Engineer: The binder covers a patch of strands and loops, edged by a helix, on the yippee-like protein At3g55890 from Camellia sinensis.

The target is: MWDGREMLYPDTLMVTFNQTTAAHFFLCCQCSTLLVLVKDLMHLIPDIMINAGIFQNVVNVDVAGEAHYRAEDANVVTDVNCKGCRKLLGWKFVFVPVQTKEVQTGRFLLHLKKLLRWDINDEPVENA

The starting minibinder, 63 residues long, is: MSEKELGAAIAEIIKKVVYKKNFKGREELKSELVLYLFKKYRKKPLTYEELEELAFEWVDERQ

Backbone model:
């Protein structure tokens, strides 16, 4: 039996039925392209000079191909750019030989200064 | 082998190289060896023994 709540309110997304009331997103700070949900932030890197998070389920990015793979701390990584504006956002962990709870193959390191937080229920008024 | 098995194999090989070649403290070279072995495996699936041989050859060239 399908839950009918997506048909009851003509709002853009069904998040408003939730006790949490809104989905939160990270957007590209330059072009506002949707990149990843706040809930998919797995770990904040504690070094304030790096100021980055490790995320899963990142979308709307271009991941550089095998010719651009490089090593970082015994992991294979590659650059990740915003698909909308090409801004360099961080890197993807292409291969992590010794995985931890935080650092796993397929996750992304994104620099927090390159992201904006956005609530789905907020009306965007000033980026135009 | 699976990507998880490849990760474990490479990690074990790195430990052997560090011990047998006195490679301790060469973290940049360890990272580059991981990349080298990963790229070799992507071109052609290799056995553990073939990866190990490549690793020791790579290290010997950089001693």
């Amino acid at each position: 039996m399908w839950d009918g709540r997506e048909m009851l309110y003509p709002d853009t997304l069904m998040v408003t039925f939730n006790q949490t009331t809104a989905a939160h997103f990270f957007l590209c700070c330059q072009c506002s392209t949707l990149l990843v949900l706040v809930k998919d932030l797995m770990h904040l890197i504690p070094d304030i000079m790096i100021n980055a998070g490790i995320f899963q389920n990142v979308v709307n990015v271009d991941v550089a191909g095998e010719a651009h793979y490089r090593a970082e701390d015994a992991n294979v990584v590659t650059d990740v750019n915003c698909k909308g504006c090409r801004k360099l956002l961080g890197w993807k962990f292409v291969f992590v030989p010794v995985q931890t709870k935080e650092v796993q193959t397929g996750r992304f390191l994104l620099h927090l200064k390159k992201l904006l937080r956005w609530d789905i229920n907020d009306e965007p008024v000033e980026n135009a | 082998m699976s990507e998880k098995e490849l990760g474990a194999a490479i990690a074990e090989i790195i430990k052997k190289v560090v011990y047998k070649k006195n490679f301790k403290g060469r973290e940049e070279l360890k990272s580059e060896l991981v990349l080298y072995l990963f790229k070799k495996y992507r071109k052609k699936p290799l056995t553990y023994e073939e990866l190990e041989e490549l690793a020791f050859e790579w290290v010997d060239e950089r001693q």

How do they meet?

Analyst: All structures and outcomes here come from computation, not measurement. On binder helix 1, E3, L6 and I10 lie against target F95. On helix 2, V34, L35 and F38 cover a largely hydrophobic surface including target Y69, V76 and F95. Binder S31 hydrogen-bonds to the backbone of target A74, and binder R42 forms a salt bridge with target E66. Each trial is compared with the template, the best design so far.

Engineer: What about E3->F/K39->W? Binder E3 touches target F95, while K39 grazes target E66 and Y69.

Analyst: The predicted effect is strongly negative, and no reliable pose emerges. Two large aromatics may crowd the interface rim.

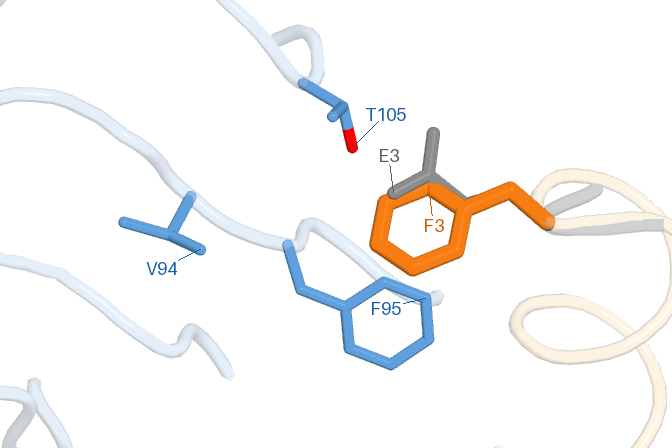
E3->F beside target V94, F95 and T105, with the old side chain gray, the new one orange and target residues blue. In every panel, a dashed line is a polar contact in that particular model; the text goes by what most predictions agree on, which may be fewer bonds.

Engineer: And E32->R/K39->A? Binder E32 brushes target A71, and K39 sits by target E66 and Y69.

Analyst: It is far inferior by the score. The binder cannot be placed confidently, so contacts offer no explanation.

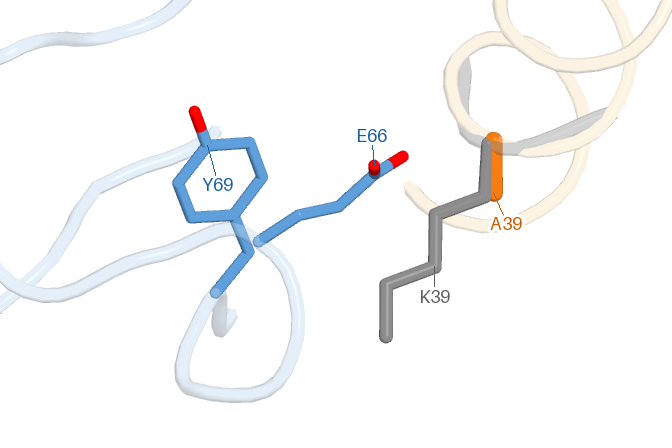
K39->A beside target E66 and Y69.

Engineer: E3->D/E32->S/F38->I shortens the residues by target F95 and A71, and replaces the ring touching target Y69, V76, V94 and F95. What happens?

Analyst: It is predicted to destabilize the complex greatly, leaving the pose uncertain. Isoleucine probably cannot span that patch, though the other substitutions may contribute.

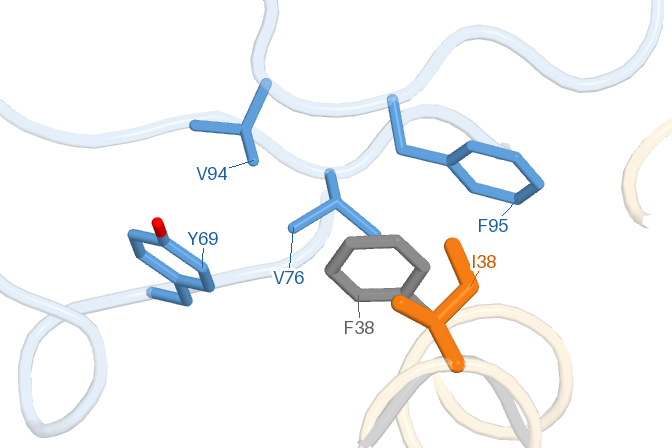
F38->I laid onto the earlier pose, with target Y69, V76, V94 and F95.

Engineer: How about E3->R/L35->I? Binder E3 meets target F95, and L35 rests on target Y69, R70 and V76.

Analyst: The pair is computed to be highly unfavorable, with no dependable pose. Isoleucine branches nearer the backbone than leucine and may fit poorly, but its effect isn't isolated.

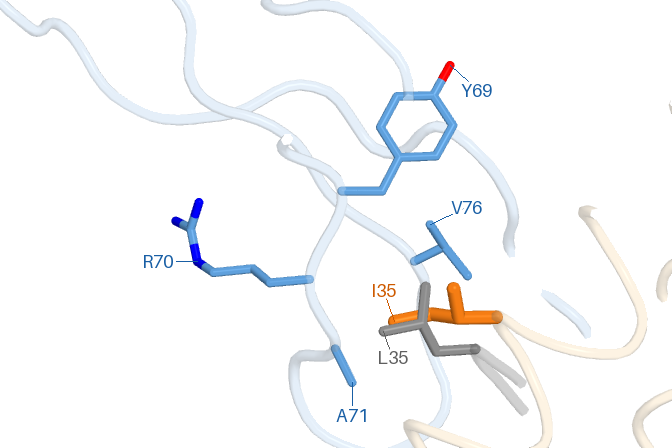
L35->I beside target Y69, R70, A71 and V76.

Engineer: And S2->N/G7->A/K39->L? Binder S2 has no steady contact, G7 skims target F95 and P97, and K39 skims target E66 and Y69.

Analyst: This is superior by the score and becomes the template. A7 now packs against target F95 and P97, L39 meets target E66, and N2 stays free. Alanine plausibly fills a small gap and steadies helix 1, though credit belongs to the set.

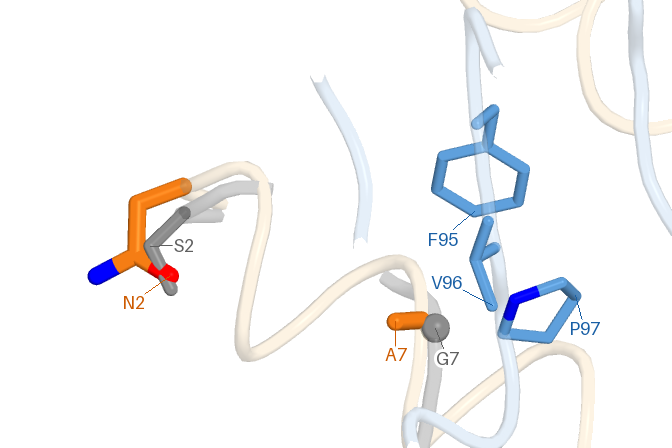
G7->A and S2->N, with target F95, V96 and P97.

Engineer: What of F23->V/E32->Q/R42->K? Binder F23 is in a loop off the interface, E32 brushes target A71, and R42 pairs with target E66.

Analyst: The predicted effect is positive, so all three carry forward. K42 lies against target E66 and Y69 without the salt bridge, Q32 still brushes A71, and V23 makes no contact. The bridge appears dispensable, but the source of the gain is unclear.

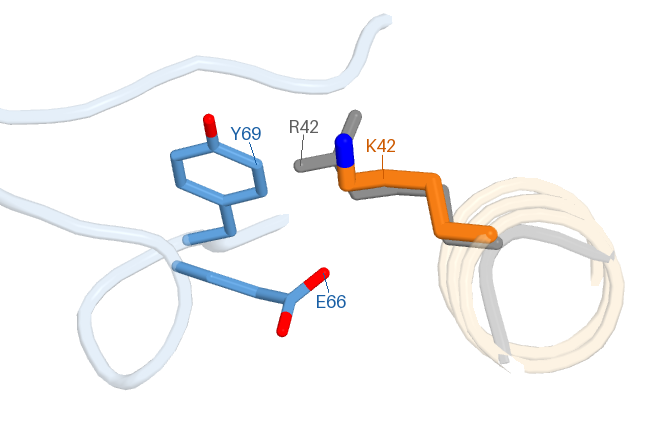
R42->K beside target E66 and Y69.

Engineer: Next is A7->F/S31->I/F38->L. Binder A7 touches target F95 and P97, S31 bonds to target A74, and F38 covers the hydrophobic patch.

Analyst: By the score it is far inferior, with no trustworthy placement. Phenylalanine may overfill position 7, isoleucine lacks serine's hydroxyl, and leucine covers less than a ring. Any could matter.

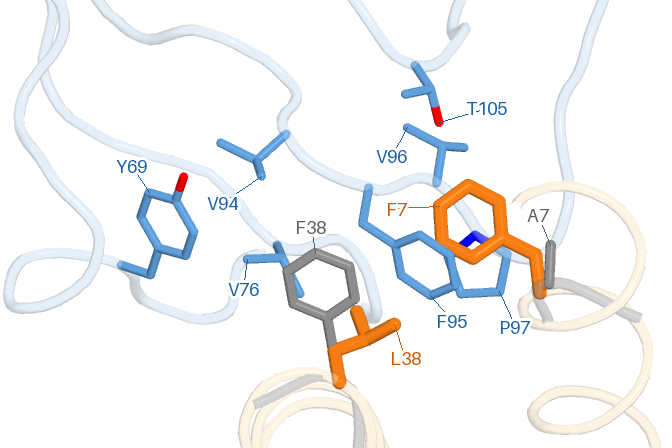
A7->F and F38->L laid onto the earlier pose, with target Y69, V76, V94, F95 and P97.

Engineer: And K30->A/E53->A, on binder helices 2 and 3? Neither residue steadily touches the target.

Analyst: That is computed to be very unfavorable. The pose shifts, bringing A30 against target E66 and Y69, while A53 stays clear. Removing lysine's charge may invite a competing arrangement.

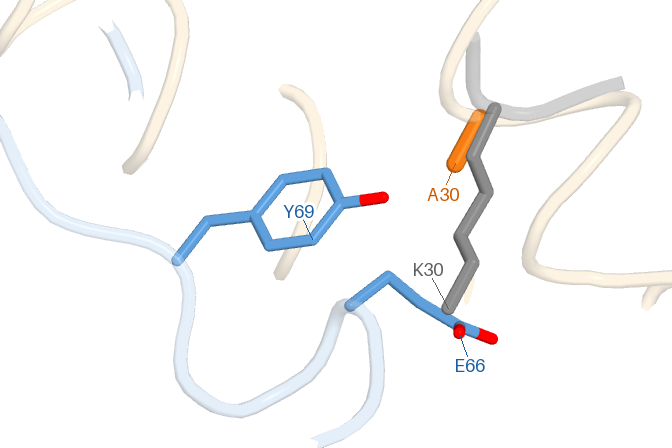
K30->A near target E66 and Y69, with the old binder laid onto the new pose.

Engineer: What about K30->A/D60->R? Binder D60, on helix 3, is also off the interface.

Analyst: The predicted effect is large and negative. In a different pose, A30 again meets target E66 and Y69, and R60 makes no contact. That casts suspicion on K30->A, though it never appears alone.

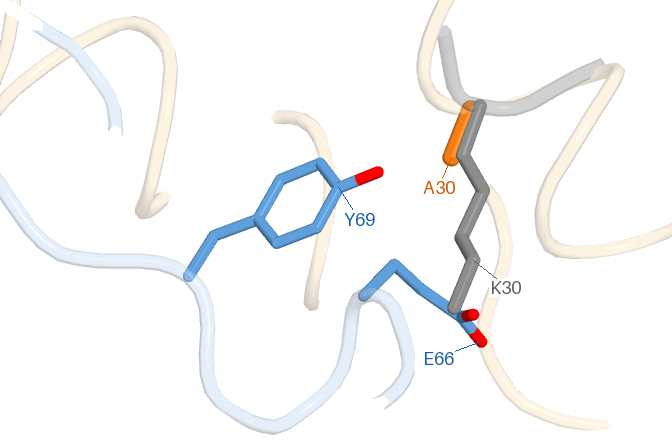
K30->A beside target E66 and Y69, with the old binder overlaid on the new pose.

Engineer: And E3->S/L35->F/F38->R? In this template, E3 touches target T105, L35 also reaches target A71, and F38 covers its usual patch.

Analyst: The set is predicted to destabilize the complex severely, and the pose is unresolved. Burying arginine's charge is probably costly, and phenylalanine may be too bulky at 35.

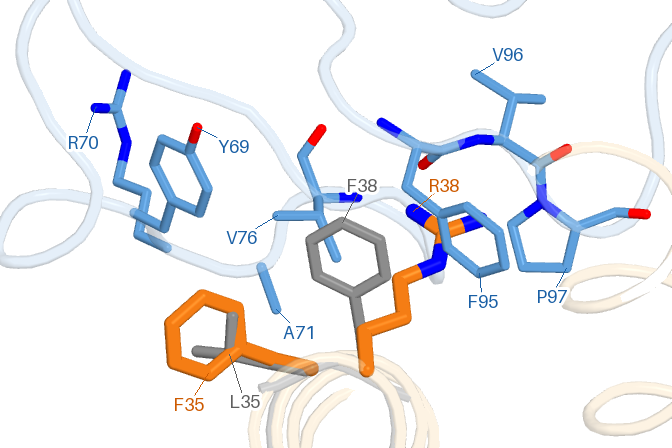
L35->F and F38->R laid onto the earlier pose, with target Y69, R70, A71, V76 and F95.

Engineer: How does E27->K/Y48->K fare? These residues, on binder helices 2 and 3, have no lasting target contact.

Analyst: It is computed to be favorable and becomes the template. Neither lysine engages the target, so contacts don't explain it. The more positive overall charge is one possibility.

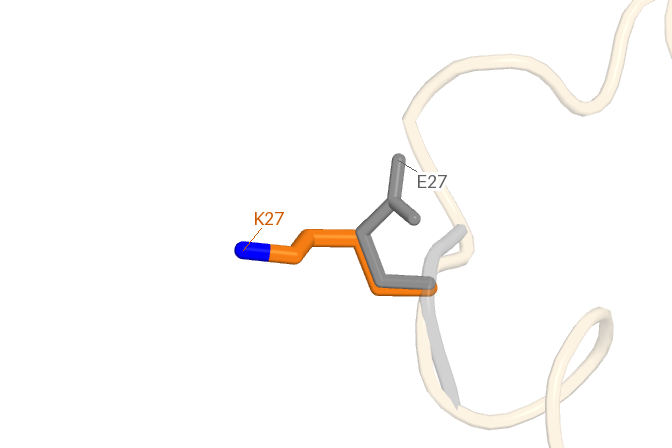
E27->K, with no target residue close enough to draw.

Engineer: And L6->M/L35->V? Binder L6 leans on target F95, and L35 on target Y69, R70, A71 and V76.

Analyst: It is much inferior by the score, without a convincing pose. Valine may be too short, although methionine could share the blame.

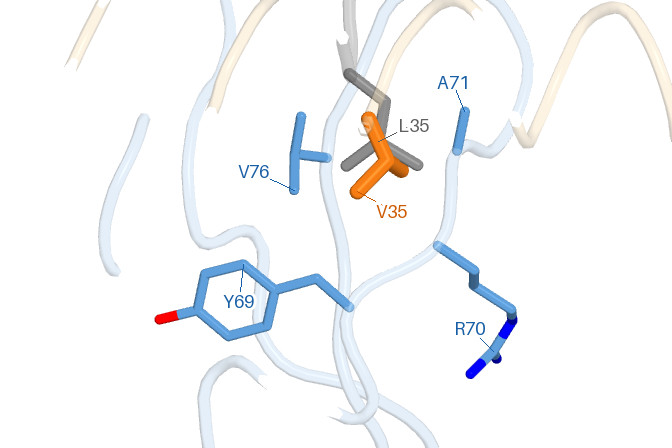
L35->V beside target Y69, R70, A71 and V76.

Engineer: What about E3->N/L35->V, pairing that valine with a change to the residue against target T105?

Analyst: The predicted effect is sharply negative, and placement is again uncertain. The recurrence suggests that leucine's reach and shape matter at 35.

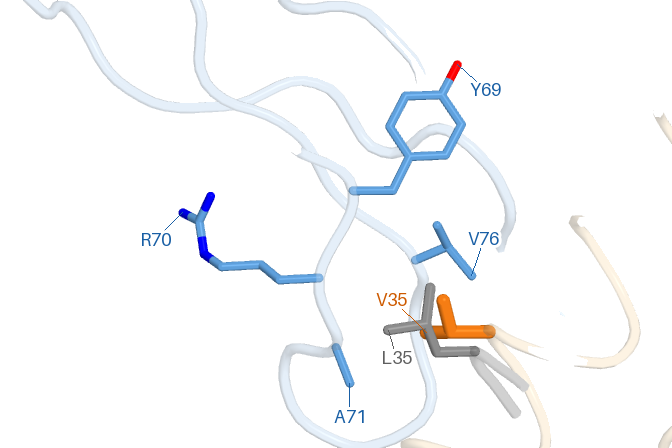
L35->V with target Y69, R70, A71 and V76.

Engineer: And E3->W/L6->M/V34->I? Binder E3 meets target T105, L6 meets target F95, and V34 meets target A74, F95 and P97.

Analyst: Together they are computed to be strongly unfavorable. M6 and I34 keep those partners, but W3 loses T105. Binder S31's hydrogen bond moves from the backbone of target A74 to that of D73, and binder L35 loses target A71. Added bulk may nudge helix 2 out of position.

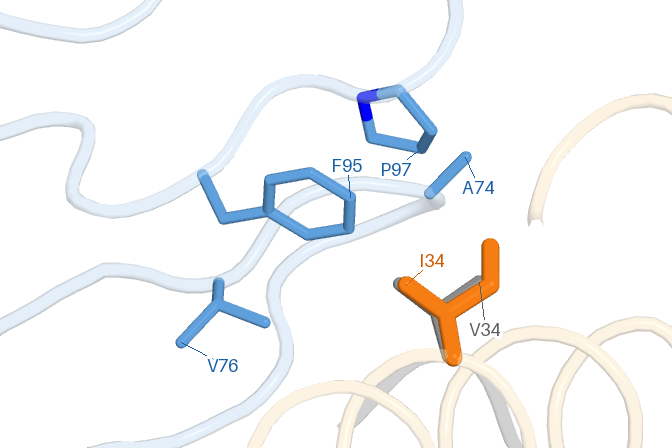
V34->I beside target A74, V76, F95 and P97.

Engineer: What of V34->L/L35->G/K42->E? Binder V34 and L35 sit centrally, by target F95 and V76 respectively, and K42 touches target E66.

Analyst: These are predicted to destabilize the complex greatly, with no settled pose. Glycine removes a packing side chain and may loosen the helix, while glutamate may repel E66.

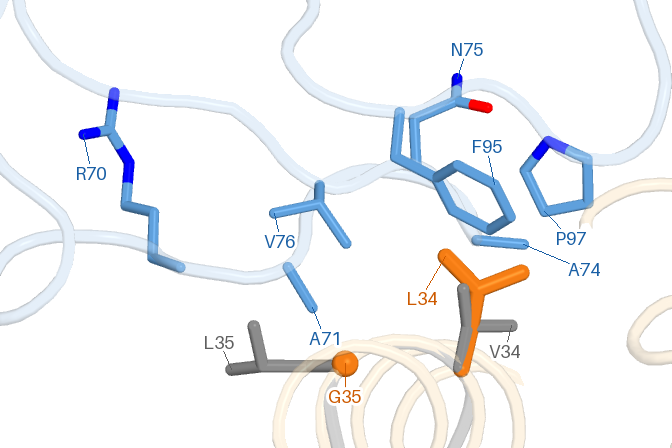
V34->L and L35->G laid onto the earlier pose, with target R70, A71, A74, V76, F95 and P97.

Engineer: And A7->P/V34->S/F38->V? All three binder residues touch target F95 and its surroundings.

Analyst: The variant is far inferior by the score and cannot be reliably placed. Proline probably distorts helix 1, and the smaller side chains give up hydrophobic coverage.

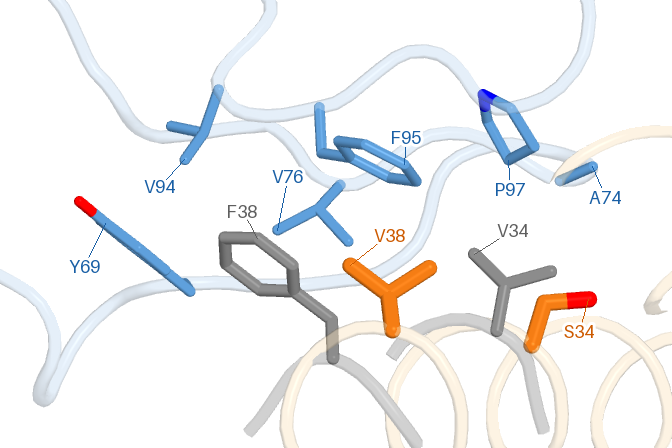
F38->V and V34->S beside target Y69, A74, V76, V94, F95 and P97.

Engineer: Which design is best overall?

Analyst: The one carrying S2->N/G7->A/F23->V/E27->K/E32->Q/K39->L/R42->K/Y48->K. It is far superior to the start by the score, with a confidently predicted interface.

Its sequence is: MNEKELAAAIAEIIKKVVYKKNVKGRKELKSQLVLYLFLKYKKKPLTKEELEELAFEWVDERQ

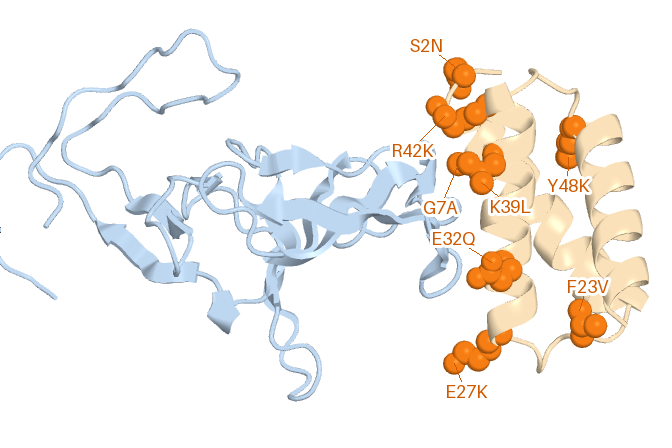
The final complex, with the target pale blue, the binder pale orange and side chains that differ from the start as orange spheres.

Engineer: So what does this target want from a binder?

Analyst: The predictions favor closely fitted hydrophobic side chains: binder L6, A7, I10 and V34 around target F95, leucine at 35 over target Y69 and V76, and phenylalanine at 38 bridging both areas. At the rim, they favor keeping binder E3 by target T105, S31 bonded to the backbone of target A74, and L39 and K42 against target E66.

Since substitutions come in groups, individual preferences remain inferences. The predictions argue against shrinking or charging position 38, reshaping 35, putting bulk or proline at 7, and replacing binder K30 with alanine, even though that lysine makes no steady target contact.